The starting design is an antibody Fv modelled against a retrotransposon protein from Cucumis melo var. makuwa, possibly a single domain of it. All structures and binding outcomes here come from computational prediction, with no laboratory measurement.

Target sequence: MKLKGKMDETEPMTETNGTVTDRSKYKKLEMPMFLGENPESWVYRAEHFFEINNLPESEKVKVAVVSFGQDEVDWYRWSHNRKKVESWEDLKSRMFEFFQTRDKRV

Starting design: VH: EVQLVESGGGLVQPGGSLRLSCAASGYTFDLYYMHWVRQAPGKGLEWIGGILAYVNYQIFSPKFKGRFTISADTSKNTAYLQMNSLRAEDTAVYYCAREEGNTRFAYWGQGTLVTVSS VL: DIQMTQSPSSLSASVGDRVTITCRASSSVSYPFLHWYQQKPGKAPKLLIYSASNLQSGVPSRFSGSRSGTDFTLTISSLQPEDFATYYCQQISRSSRVYTFGQGTKVEIK

Predicted structure:
Amino acid sequence: MKLKGKMDETEPMTETNGTVTDRSKYKKLEMPMFLGENPESWVYRAEHFFEINNLPESEKVKVAVVSFGQDEVDWYRWSHNRKKVESWEDLKSRMFEFFQTRDKRV
Amino acid sequence: EVQLVESGGGLVQPGGSLRLSCAASGYTFDLYYMHWVRQAPGKGLEWIGGILAYVNYQIFSPKFKGRFTISADTSKNTAYLQMNSLRAEDTAVYYCAREEGNTRFAYWGQGTLVTVSS
Amino acid sequence: DIQMTQSPSSLSASVGDRVTITCRASSSVSYPFLHWYQQKPGKAPKLLIYSASNLQSGVPSRFSGSRSGTDFTLTISSLQPEDFATYYCQQISRSSRVYTFGQGTKVEIK
């Protein structure tokens, strides 16, 4: 996951892949895909990823959305168009509201 | 109707550069992951990477990180694959494909041939 | 970074035969994201089966997919002349979002 664009570290120190010897400057946890299920579990792993990598607040929503499956990207755009997502905490709250089944059994 | 059309392939010398384009139509371009997949003559399919233009963020196969760059121009509904320092082993047909729900690639372009030869 | 082992590499069969092609992951698998594609010479791949067992719209029902553990199977119940092609499985790692194709199985007319 990584990526890119501009912020790709780039100079051949790339990878990504996960991590790496040649990119020995930092180890990174893999960021799991969010596929609409178990948002609390996924958010836990996402927040650990953000912490380990010292991800700035301005990047958290982007990294989360690029980890979404297509249906969840569709949801994100619908949600964002109705009211702009302003922060990770905002996105997290919306994800819990929409995807959490209220865990009636599981 | 969803259509994907690659262009920009051709003959290039080793060490050269080439930019491929994938022009998309028939859907909301920036909301779907667009991927590049290549196939060397007589060989199998190989995923290169993709982009979600809505957040302008790329993902790459570890093999291709740093060698190729993916970008998109939403005003033209077009994704690009920039290839630099090309080598003979980069000779292949290059496809773009749109990811659907369940991560599946349901729509593909026709492919564009890149030949790297002296 | 998951290796997919697709077998056989090629096979010869007659019209009407039942054909089975297998993909096996070498380690933990990002289930259920395994898909099957058909490719004819000079053409782009065509999606047949997604998420191991779901038939893509417009694909004939003689194609089916199944999973048993780390083994994924594409079955053609009664091979037709238009089914002579190369078939690829594709797996997506949920942990790293890496897309990996098997090496392909060429189905040839006997």
């Amino acid at each position: 996951m990584k990526l890119k664009g501009k912020m790709d570290e780039t100079e051949p120190m790339t990878e990504t892949n996960g991590t790496v010897t040649d990119r020995s400057k930092y180890k990174k946890l893999e960021m799991p895909m969010f596929l609409g299920e178990n948002p609390e579990s996924w958010v836990y792993r996402a927040e650990h990823f953000f912490e380990i990598n010292n991800l700035p607040e301005s990047e958290k929503v982007k990294v989360a959305v690029v980890s979404f499956g297509q249906d969840e990207v569709d949801w994100y755009r619908w949600s964002h168009n109705r009211k702009k997502v302003e922060s990770w905490e905002d996105l997290k709250s919306r994800m819990f509201e929409f995807f959490q089944t209220r865990d009636k059994r599981v | 109707e969803v259509q994907l059309v690659e262009s920009g392939g051709g003959l290039v010398q080793p060490g050269g550069s080439l930019r491929l384009s994938c022009a998309a139509s028939g859907y909301t371009f920036d909301l779907y992951y667009m991927h590049w997949v290549r196939q060397a003559p007589g060989k199998g399919l190989e995923w290169i990477g993709g982009i979600l233009a809505y957040v302008n963020y790329q993902i790459f196969s570890p093999k291709f990180k740093g060698r190729f760059t993916i970008s998109a121009d939403t005003s033209k509904n077009t994704a690009y694959l920039q290839m630099n320092s090309l080598r003979a082993e980069d000779t292949a047909v290059y496809y773009c494909a749109r990811e659907e729900g369940n991560t599946r690639f349901a729509y593909w372009g026709q492919g564009t041939l890149v030949t790297v030869s002296s | 970074d998951i290796q997919m082992t697709q077998s056989p590499s090629s096979l010869s069969a007659s019209v009407g035969d039942r054909v089975t092609i297998t993909c096996r992951a070498s380690s933990s698998v990002s289930y259920p994201f395994l898909h099957w594609y058909q490719q004819k010479p000079g053409k782009a791949p065509k999606l047949l089966i997604y998420s191991a067992s779901n038939l893509q719209s417009g694909v004939p029902s003689r194609f089916s997919g199944s999973r048993s553990g780390t083994d994924f199977t594409l079955t053609i119940s009664s091979l037709q002349p238009e089914d002579f092609a190369t078939y690829y499985c594709q797996q997506i790692s949920r942990s790293s979002r890496v897309y990996t194709f098997g090496q392909g199985t060429k189905v040839e007319i006997k």

Numbering is sequential along each chain. The heavy chain lies against a largely helical target surface. In CDR-H1, Leu31 and Tyr32 meet target Gln70, Leu31 also reaches Arg77, and Tyr33 hydrogen-bonds to the target backbone at Val66 and Phe68. CDR-H2 covers target Val65, Val66, Val73 and Tyr76. Light-chain Phe33, Arg94, Ser96 and Arg97 engage the target loop bearing Glu30, Met33 and Leu35. Each round is compared with the template, the best design so far, which changes only when a variant outranks it.

## Round 1

Heavy-chain Tyr57Arg with light-chain Ser95Phe ranks lower. In the template, heavy-chain Tyr57 rests on target Val66, while light-chain Ser95 only grazes target Glu30, Met31 and Pro32. The variant cannot be placed reliably, and neither mutation can be singled out.

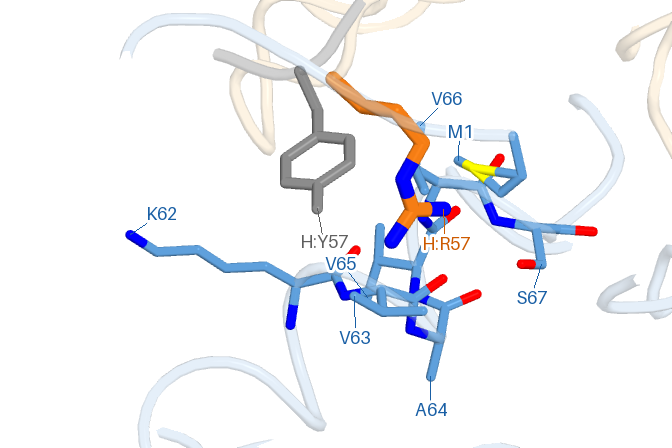
Heavy-chain Tyr57Arg overlaid on the template pose near target Lys62, Val63 and Val66, with the old side chain gray, the new one orange and target residues blue. Here and below, any dashes link polar atoms that lie close in one sampled model; a bond that most other predictions lack is treated as absent in the text.

## Round 2

For heavy-chain Tyr32Met with light-chain Arg94Asp, the predicted effect is negative. Heavy-chain Tyr32 lies against target Gln70, and light-chain Arg94 pairs its backbone with target Met33 while leaning on Leu35. The new pose is uncertain, but a short, charged aspartate is plausibly a poor neighbor for leucine.

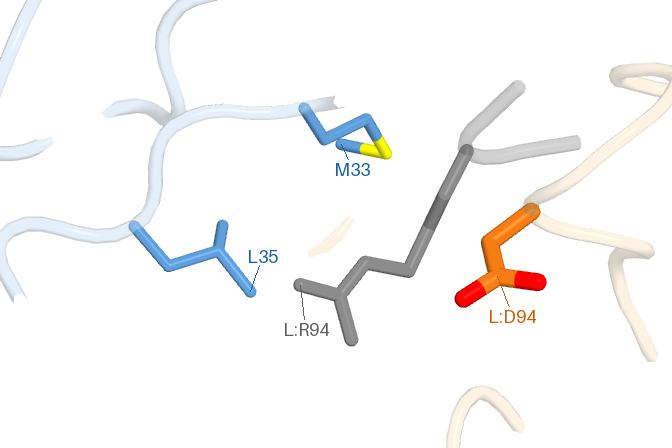
Light-chain Arg94Asp with target Met33 and Leu35.

## Round 3

Predicted affinity falls with light-chain Arg94Tyr/Ser96Tyr. These CDR-L3 positions contact target Met33 and Leu35, and Glu30, respectively. Two aromatic rings may be hard to accommodate against this loop, though no dependable pose emerges to confirm it.

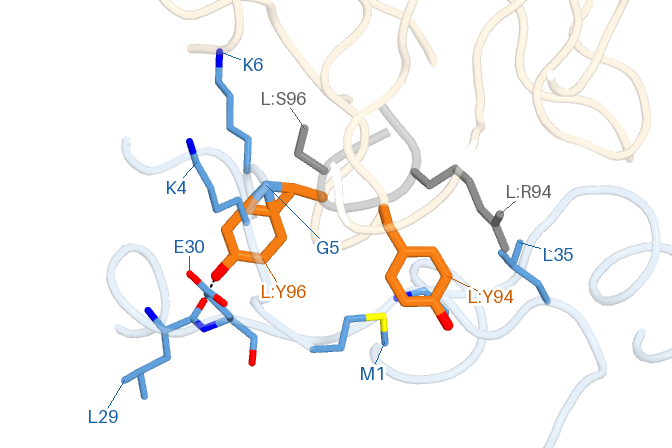
Light-chain Arg94Tyr/Ser96Tyr near target Glu30, Met33 and Leu35.

## Round 4

Heavy-chain Tyr54Phe/Ala106Asp is less likely to bind, by the model. Tyr54 sits against target Tyr76, whereas Ala106 in CDR-H3 has no stable target contact. With the binding mode unresolved, either the lost hydroxyl or the added charge could be responsible.

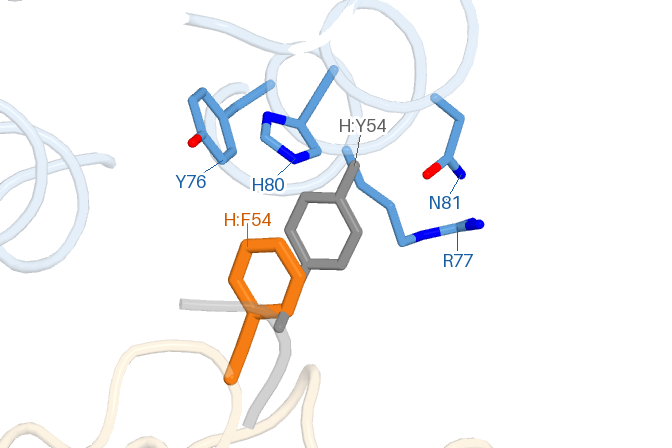
Heavy-chain Tyr54Phe near target Tyr76, Arg77 and His80.

## Round 5

Light-chain Arg97Leu ranks lower and leaves the pose in doubt. The arginine lies along target Met33 and hydrogen-bonds to the backbone of Val66 and Phe68. Leucine is shorter and has no side-chain hydrogen-bond donor, which probably explains the loss.

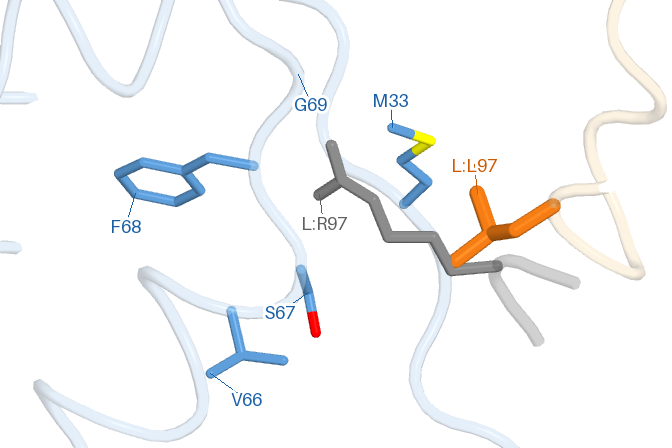
Light-chain Arg97Leu with target Met33, Val66 and Phe68.

## Round 6

Heavy-chain Tyr54Trp/Gln58Asn ranks about level with the template, which is retained. In a shifted pose, Trp54 keeps the contact with target Tyr76 and adds Val65 and Arg77. Heavy-chain position 58 stays clear of the target. The larger ring appears tolerated, but its wider reach brings this pair no net gain.

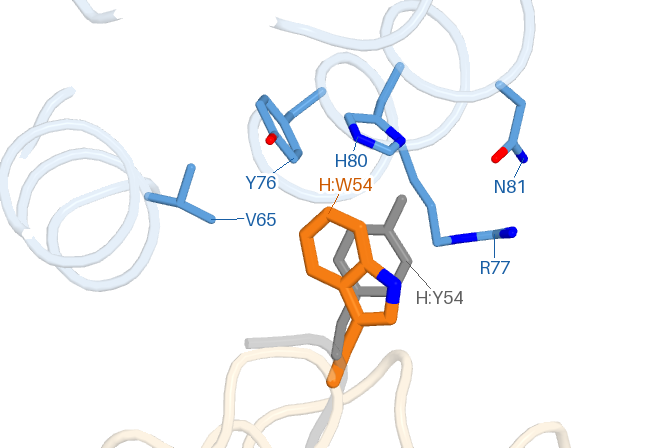
Heavy-chain Tyr54Trp with target Val65, Tyr76 and Arg77.

## Round 7

Predicted affinity rises with heavy-chain Tyr33Val and light-chain Ser95Phe, and both are carried forward. Heavy-chain Val33 gives up the tyrosine's hydrogen bonds and packing around target Val66 and Phe68, and merely brushes Gln70. Light-chain Phe95 touches target Glu30, Met31 and Pro32 as lightly as serine did.

These contacts do not explain the gain, and neither mutation is tested alone. The pose shifts, however. Heavy-chain Leu52 now covers target Val65 and Val66 as well as Val73, and heavy-chain Tyr57 reaches target Glu59, so a better seating of CDR-H2 may contribute.

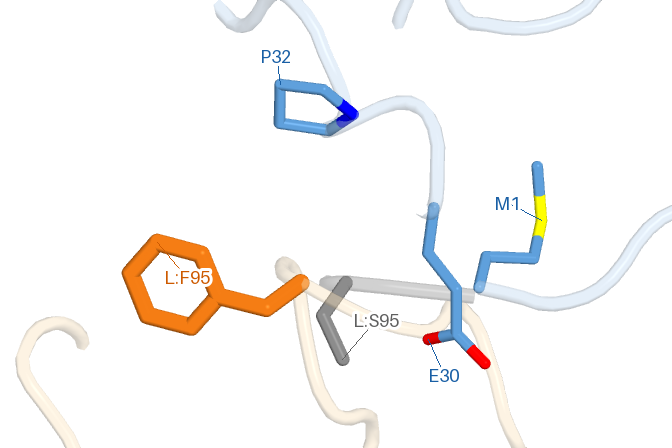
Light-chain Ser95Phe near target Glu30 and Pro32.

## Round 8

Heavy-chain Val55Asp/Asn56Val ranks far below the new template. Val55 nestles against target Lys62 and Val65, while Asn56 makes no lasting contact. No reliable placement is found. Burying a carboxylate against the target valine could be costly despite the nearby lysine, and replacing the asparagine could distort CDR-H2.

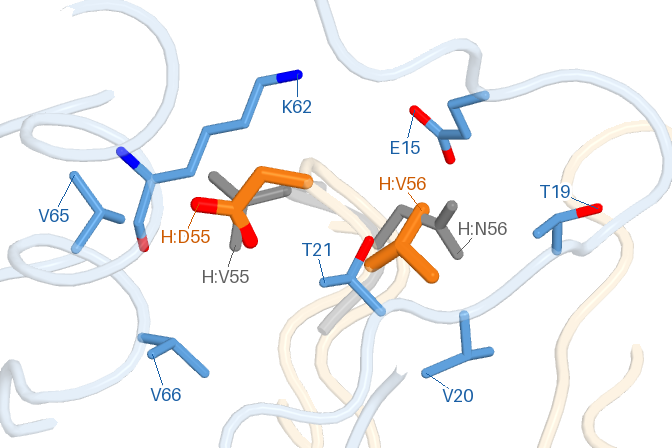
Heavy-chain Val55Asp/Asn56Val overlaid on the template pose near target Lys62, Val65 and Val66.

## Round 9

The predicted effect of heavy-chain Tyr57Phe is negative, and the pose becomes uncertain. Tyr57 hydrogen-bonds to target Glu59 and rests on Lys62, Val63 and Val66. Only the hydroxyl is removed, suggesting that a polar tip able to meet the glutamate matters here.

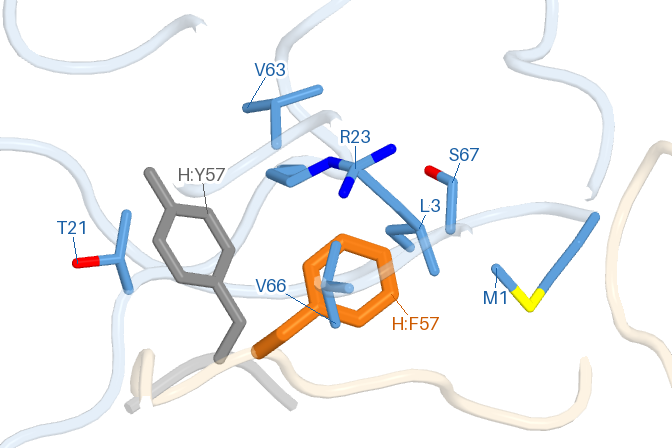
Heavy-chain Tyr57Phe overlaid on the template pose near target Val63, Val66 and Ser67.

## Round 10

By the model, heavy-chain Tyr32Ile/Tyr57Leu is less likely to bind. It removes the rings lying on target Gln70 and Val66, and yields no trustworthy pose. Like phenylalanine, Leu57 cannot hydrogen-bond to target Glu59, although the change at position 32 may share the cost.

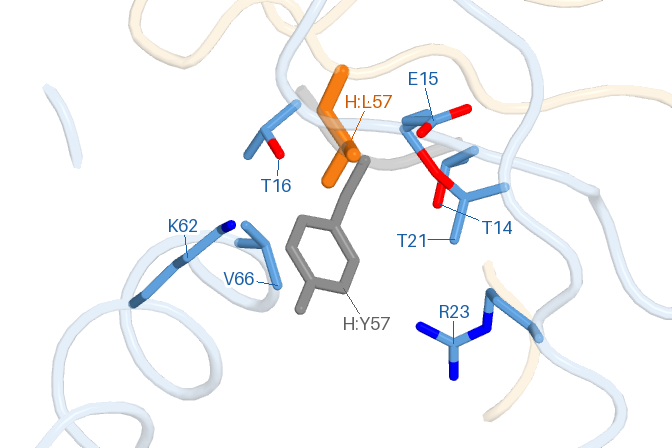
Heavy-chain Tyr57Leu near target Lys62 and Val66.

## Round 11

Heavy-chain Leu52Val with light-chain Tyr31Arg ranks lower. Heavy-chain Leu52 spans target Val65, Val66 and Val73, while light-chain Tyr31 has no consistent contact. A shorter side chain may underfill this hydrophobic patch, but the variant's pose is too doubtful to show it.

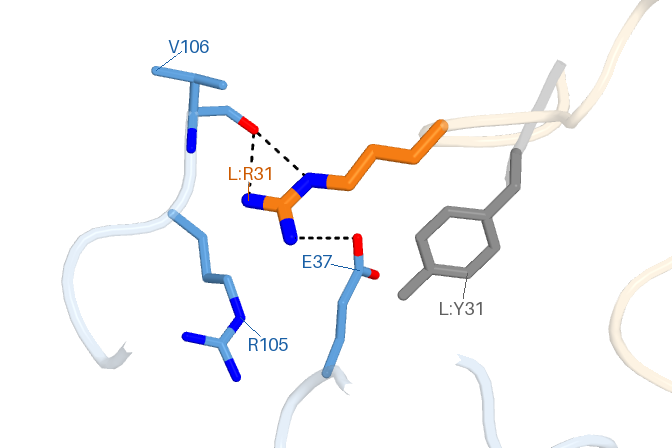
Light-chain Tyr31Arg near target Glu37, Arg105 and Val106.

## Round 12

Predicted affinity falls sharply with heavy-chain Ile51Tyr, and the model settles on no pose. Ile51 has no steady target contact, so the interface offers no direct explanation. This position usually faces into the antibody domain, where a bulky ring could displace CDR-H2.

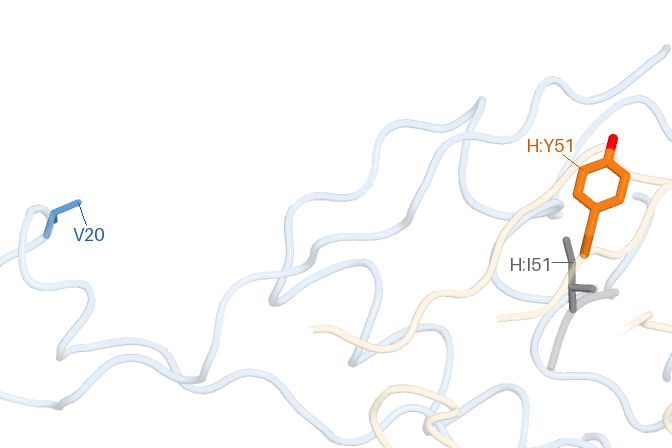
Heavy-chain Ile51Tyr with target Val20.

## Round 13

Heavy-chain Tyr57Phe with light-chain Arg97Leu ranks much lower, without a dependable pose. The pair removes the groups that hydrogen-bond to target Glu59 and the Val66 backbone. The drop exceeds that for Tyr57Phe alone, again suggesting that the light-chain arginine is an anchor.

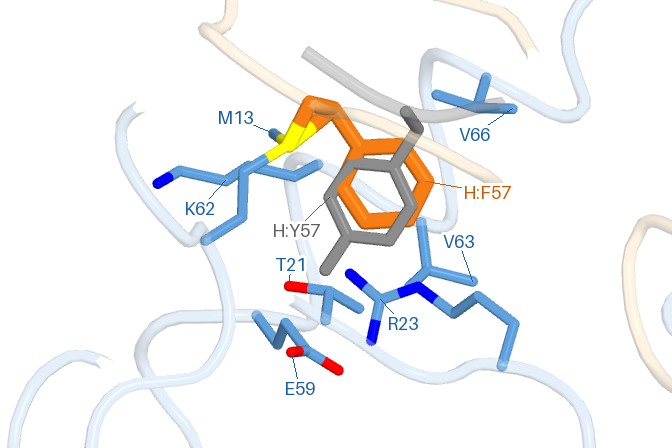
Heavy-chain Tyr57Phe near target Glu59, Lys62, Val63 and Val66.

## Round 14

For heavy-chain Leu52Val with light-chain Arg97Thr, the predicted effect is strongly negative. Both side chains become shorter, one over the target's valine patch and the other between target Met33 and Val66. The placement is unresolved, but threonine, though polar, probably cannot reach the backbone that arginine bonds to.

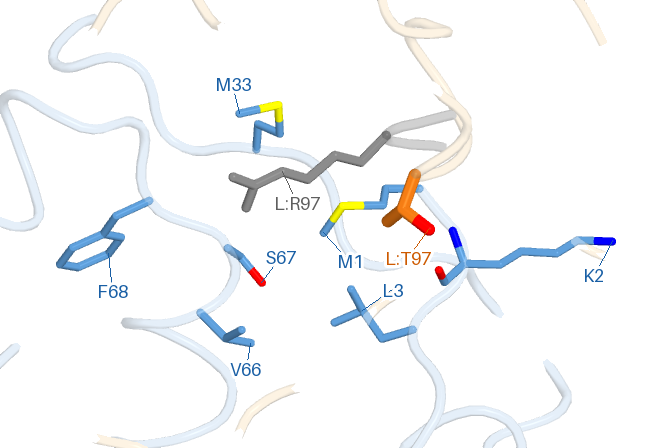
Light-chain Arg97Thr overlaid on the template pose near target Met33, Val66 and Phe68.

## Round 15

Heavy-chain Ile59Arg is far less likely to bind, by the model. The isoleucine, at the edge of CDR-H2, makes no persistent target contact, and the variant has no clear binding mode. The contacts leave this loss unexplained.

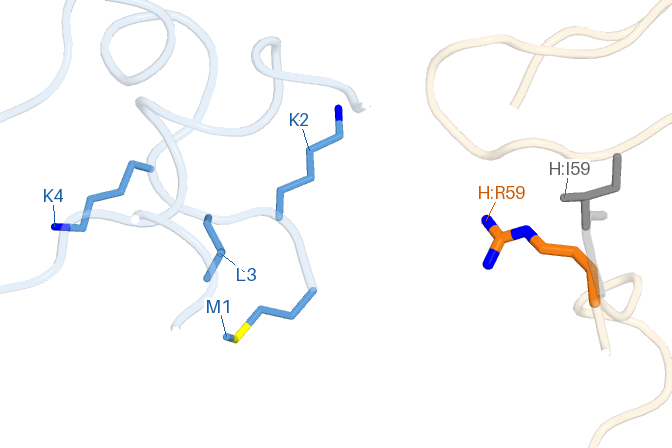
Heavy-chain Ile59Arg near target Met1, Lys2, Leu3 and Lys4.

## Round 16

Heavy-chain Tyr57Arg with light-chain Phe95Arg ranks far lower. The first replaces the tyrosine bonded to target Glu59, and the second puts a charge where phenylalanine skims target Glu30, Met31 and Pro32. Although both sites are near glutamates, no credible pose results, and the two effects cannot be separated.

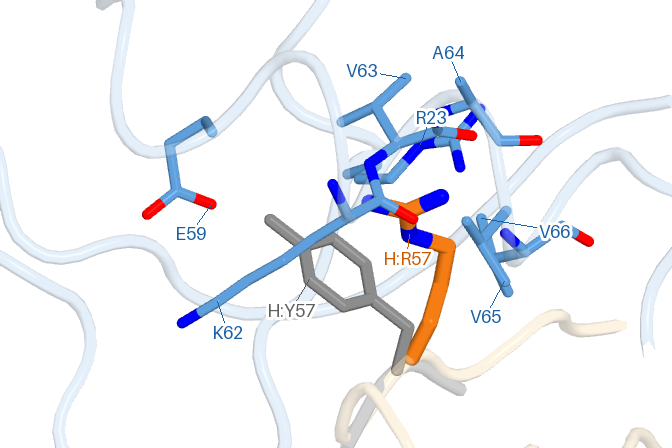
Heavy-chain Tyr57Arg overlaid on the template pose near target Glu59, Lys62 and Val66.

## Round 17

Predicted affinity rises markedly with heavy-chain Leu31Trp, which joins the template. Trp31 keeps the backbone hydrogen bond to target Gln70 and the contact with Arg77, and extends onto Tyr76. The broad indole likely suits this helical face, where it can lie against both an aromatic ring and an arginine. As the pose shifts, heavy-chain Thr28 gains packing and a hydrogen bond with target Arg77, while heavy-chain Leu52 loses touch with target Val73.

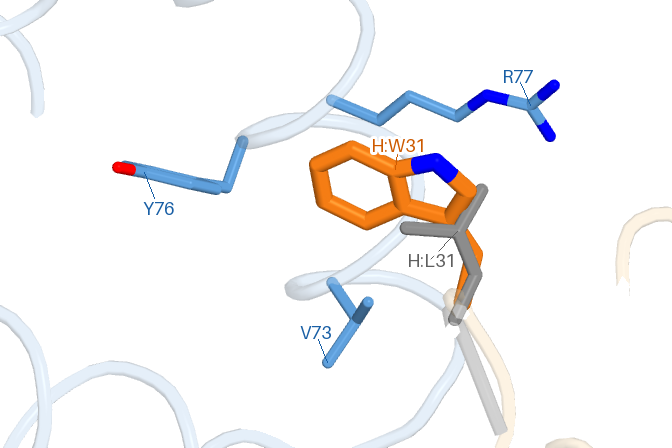
Heavy-chain Leu31Trp with target Val73, Tyr76 and Arg77.

## Round 18

Heavy-chain Tyr57Arg/Gly101Arg ranks higher and is kept. In this template, Tyr57 only rests on target Val63 and Val66. Arg57 retains the Val66 contact and forms a salt bridge with target Glu59, while lying against the like-charged Lys62. In CDR-H3, Gly101 scarcely reaches target Gln70 and Asp71, whereas Arg101 packs against both and ion-pairs with Asp71. Light-chain Arg97 also regains its hydrogen bond to the target Phe68 backbone.

Charge complementarity is a plausible cause, but neither arginine can be credited alone. Tyr57Arg also appears in the lower-ranked variants of rounds 1 and 16, so its value may depend on the template and accompanying mutation.

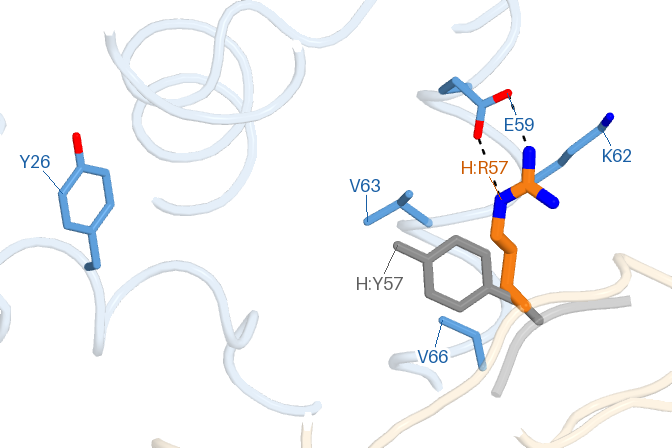
Heavy-chain Tyr57Arg with target Glu59, Lys62, Val63 and Val66.

## The resulting design

The best design carries heavy-chain Leu31Trp/Tyr33Val/Tyr57Arg/Gly101Arg and light-chain Ser95Phe. It ranks far above the start, and its interface is predicted with confidence.

Final design: VH: EVQLVESGGGLVQPGGSLRLSCAASGYTFDWYVMHWVRQAPGKGLEWIGGILAYVNRQIFSPKFKGRFTISADTSKNTAYLQMNSLRAEDTAVYYCAREERNTRFAYWGQGTLVTVSS VL: DIQMTQSPSSLSASVGDRVTITCRASSSVSYPFLHWYQQKPGKAPKLLIYSASNLQSGVPSRFSGSRSGTDFTLTISSLQPEDFATYYCQQISRFSRVYTFGQGTKVEIK

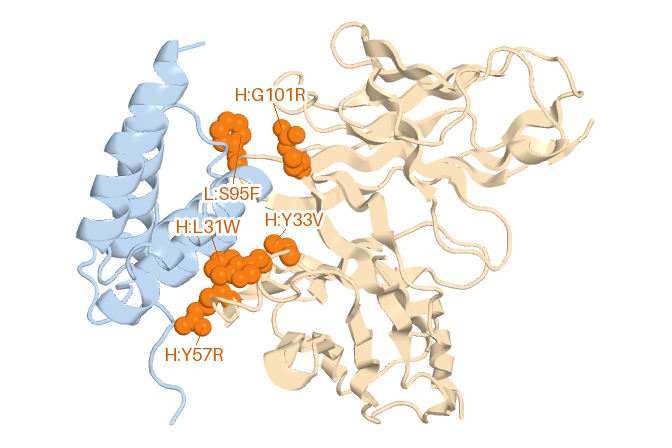
The whole final complex, with the target pale blue, the binder pale orange and side chains that differ from the start as orange spheres.

The predictions favor a hydrophobic center bordered by aromatic and polar contacts. The clearest single gain comes from a large aromatic at heavy-chain 31, against target Tyr76 and Arg77. Around it, heavy-chain Thr28, Tyr32 and Tyr54 meet target Arg77, Gln70 and His80, respectively. Aliphatic heavy-chain Leu52 and Val55 cover the target's valines, with Leu52 again reaching Val73. Long, basic side chains at heavy-chain 57 and 101 are favored as a pair, facing target Glu59 and Asp71.

On the light chain, the model favors keeping Arg97, which links target Met33 to the Val66 and Phe68 backbone. Light-chain Arg94 and Phe33, with heavy-chain Thr103, complete the hold on target Met33 and Leu35. Heavy-chain Val33 and light-chain Phe95 are supported only together.

The predictions argue against shortening light-chain Arg97, a purely nonpolar residue at heavy-chain 57, and tyrosine at heavy-chain 51 or arginine at heavy-chain 59, even though those two positions make no steady contact. On the weaker evidence of paired mutations, they also disfavor shrinking heavy-chain Leu52, placing an acid at heavy-chain 55, or replacing heavy-chain Tyr32 or light-chain Arg94.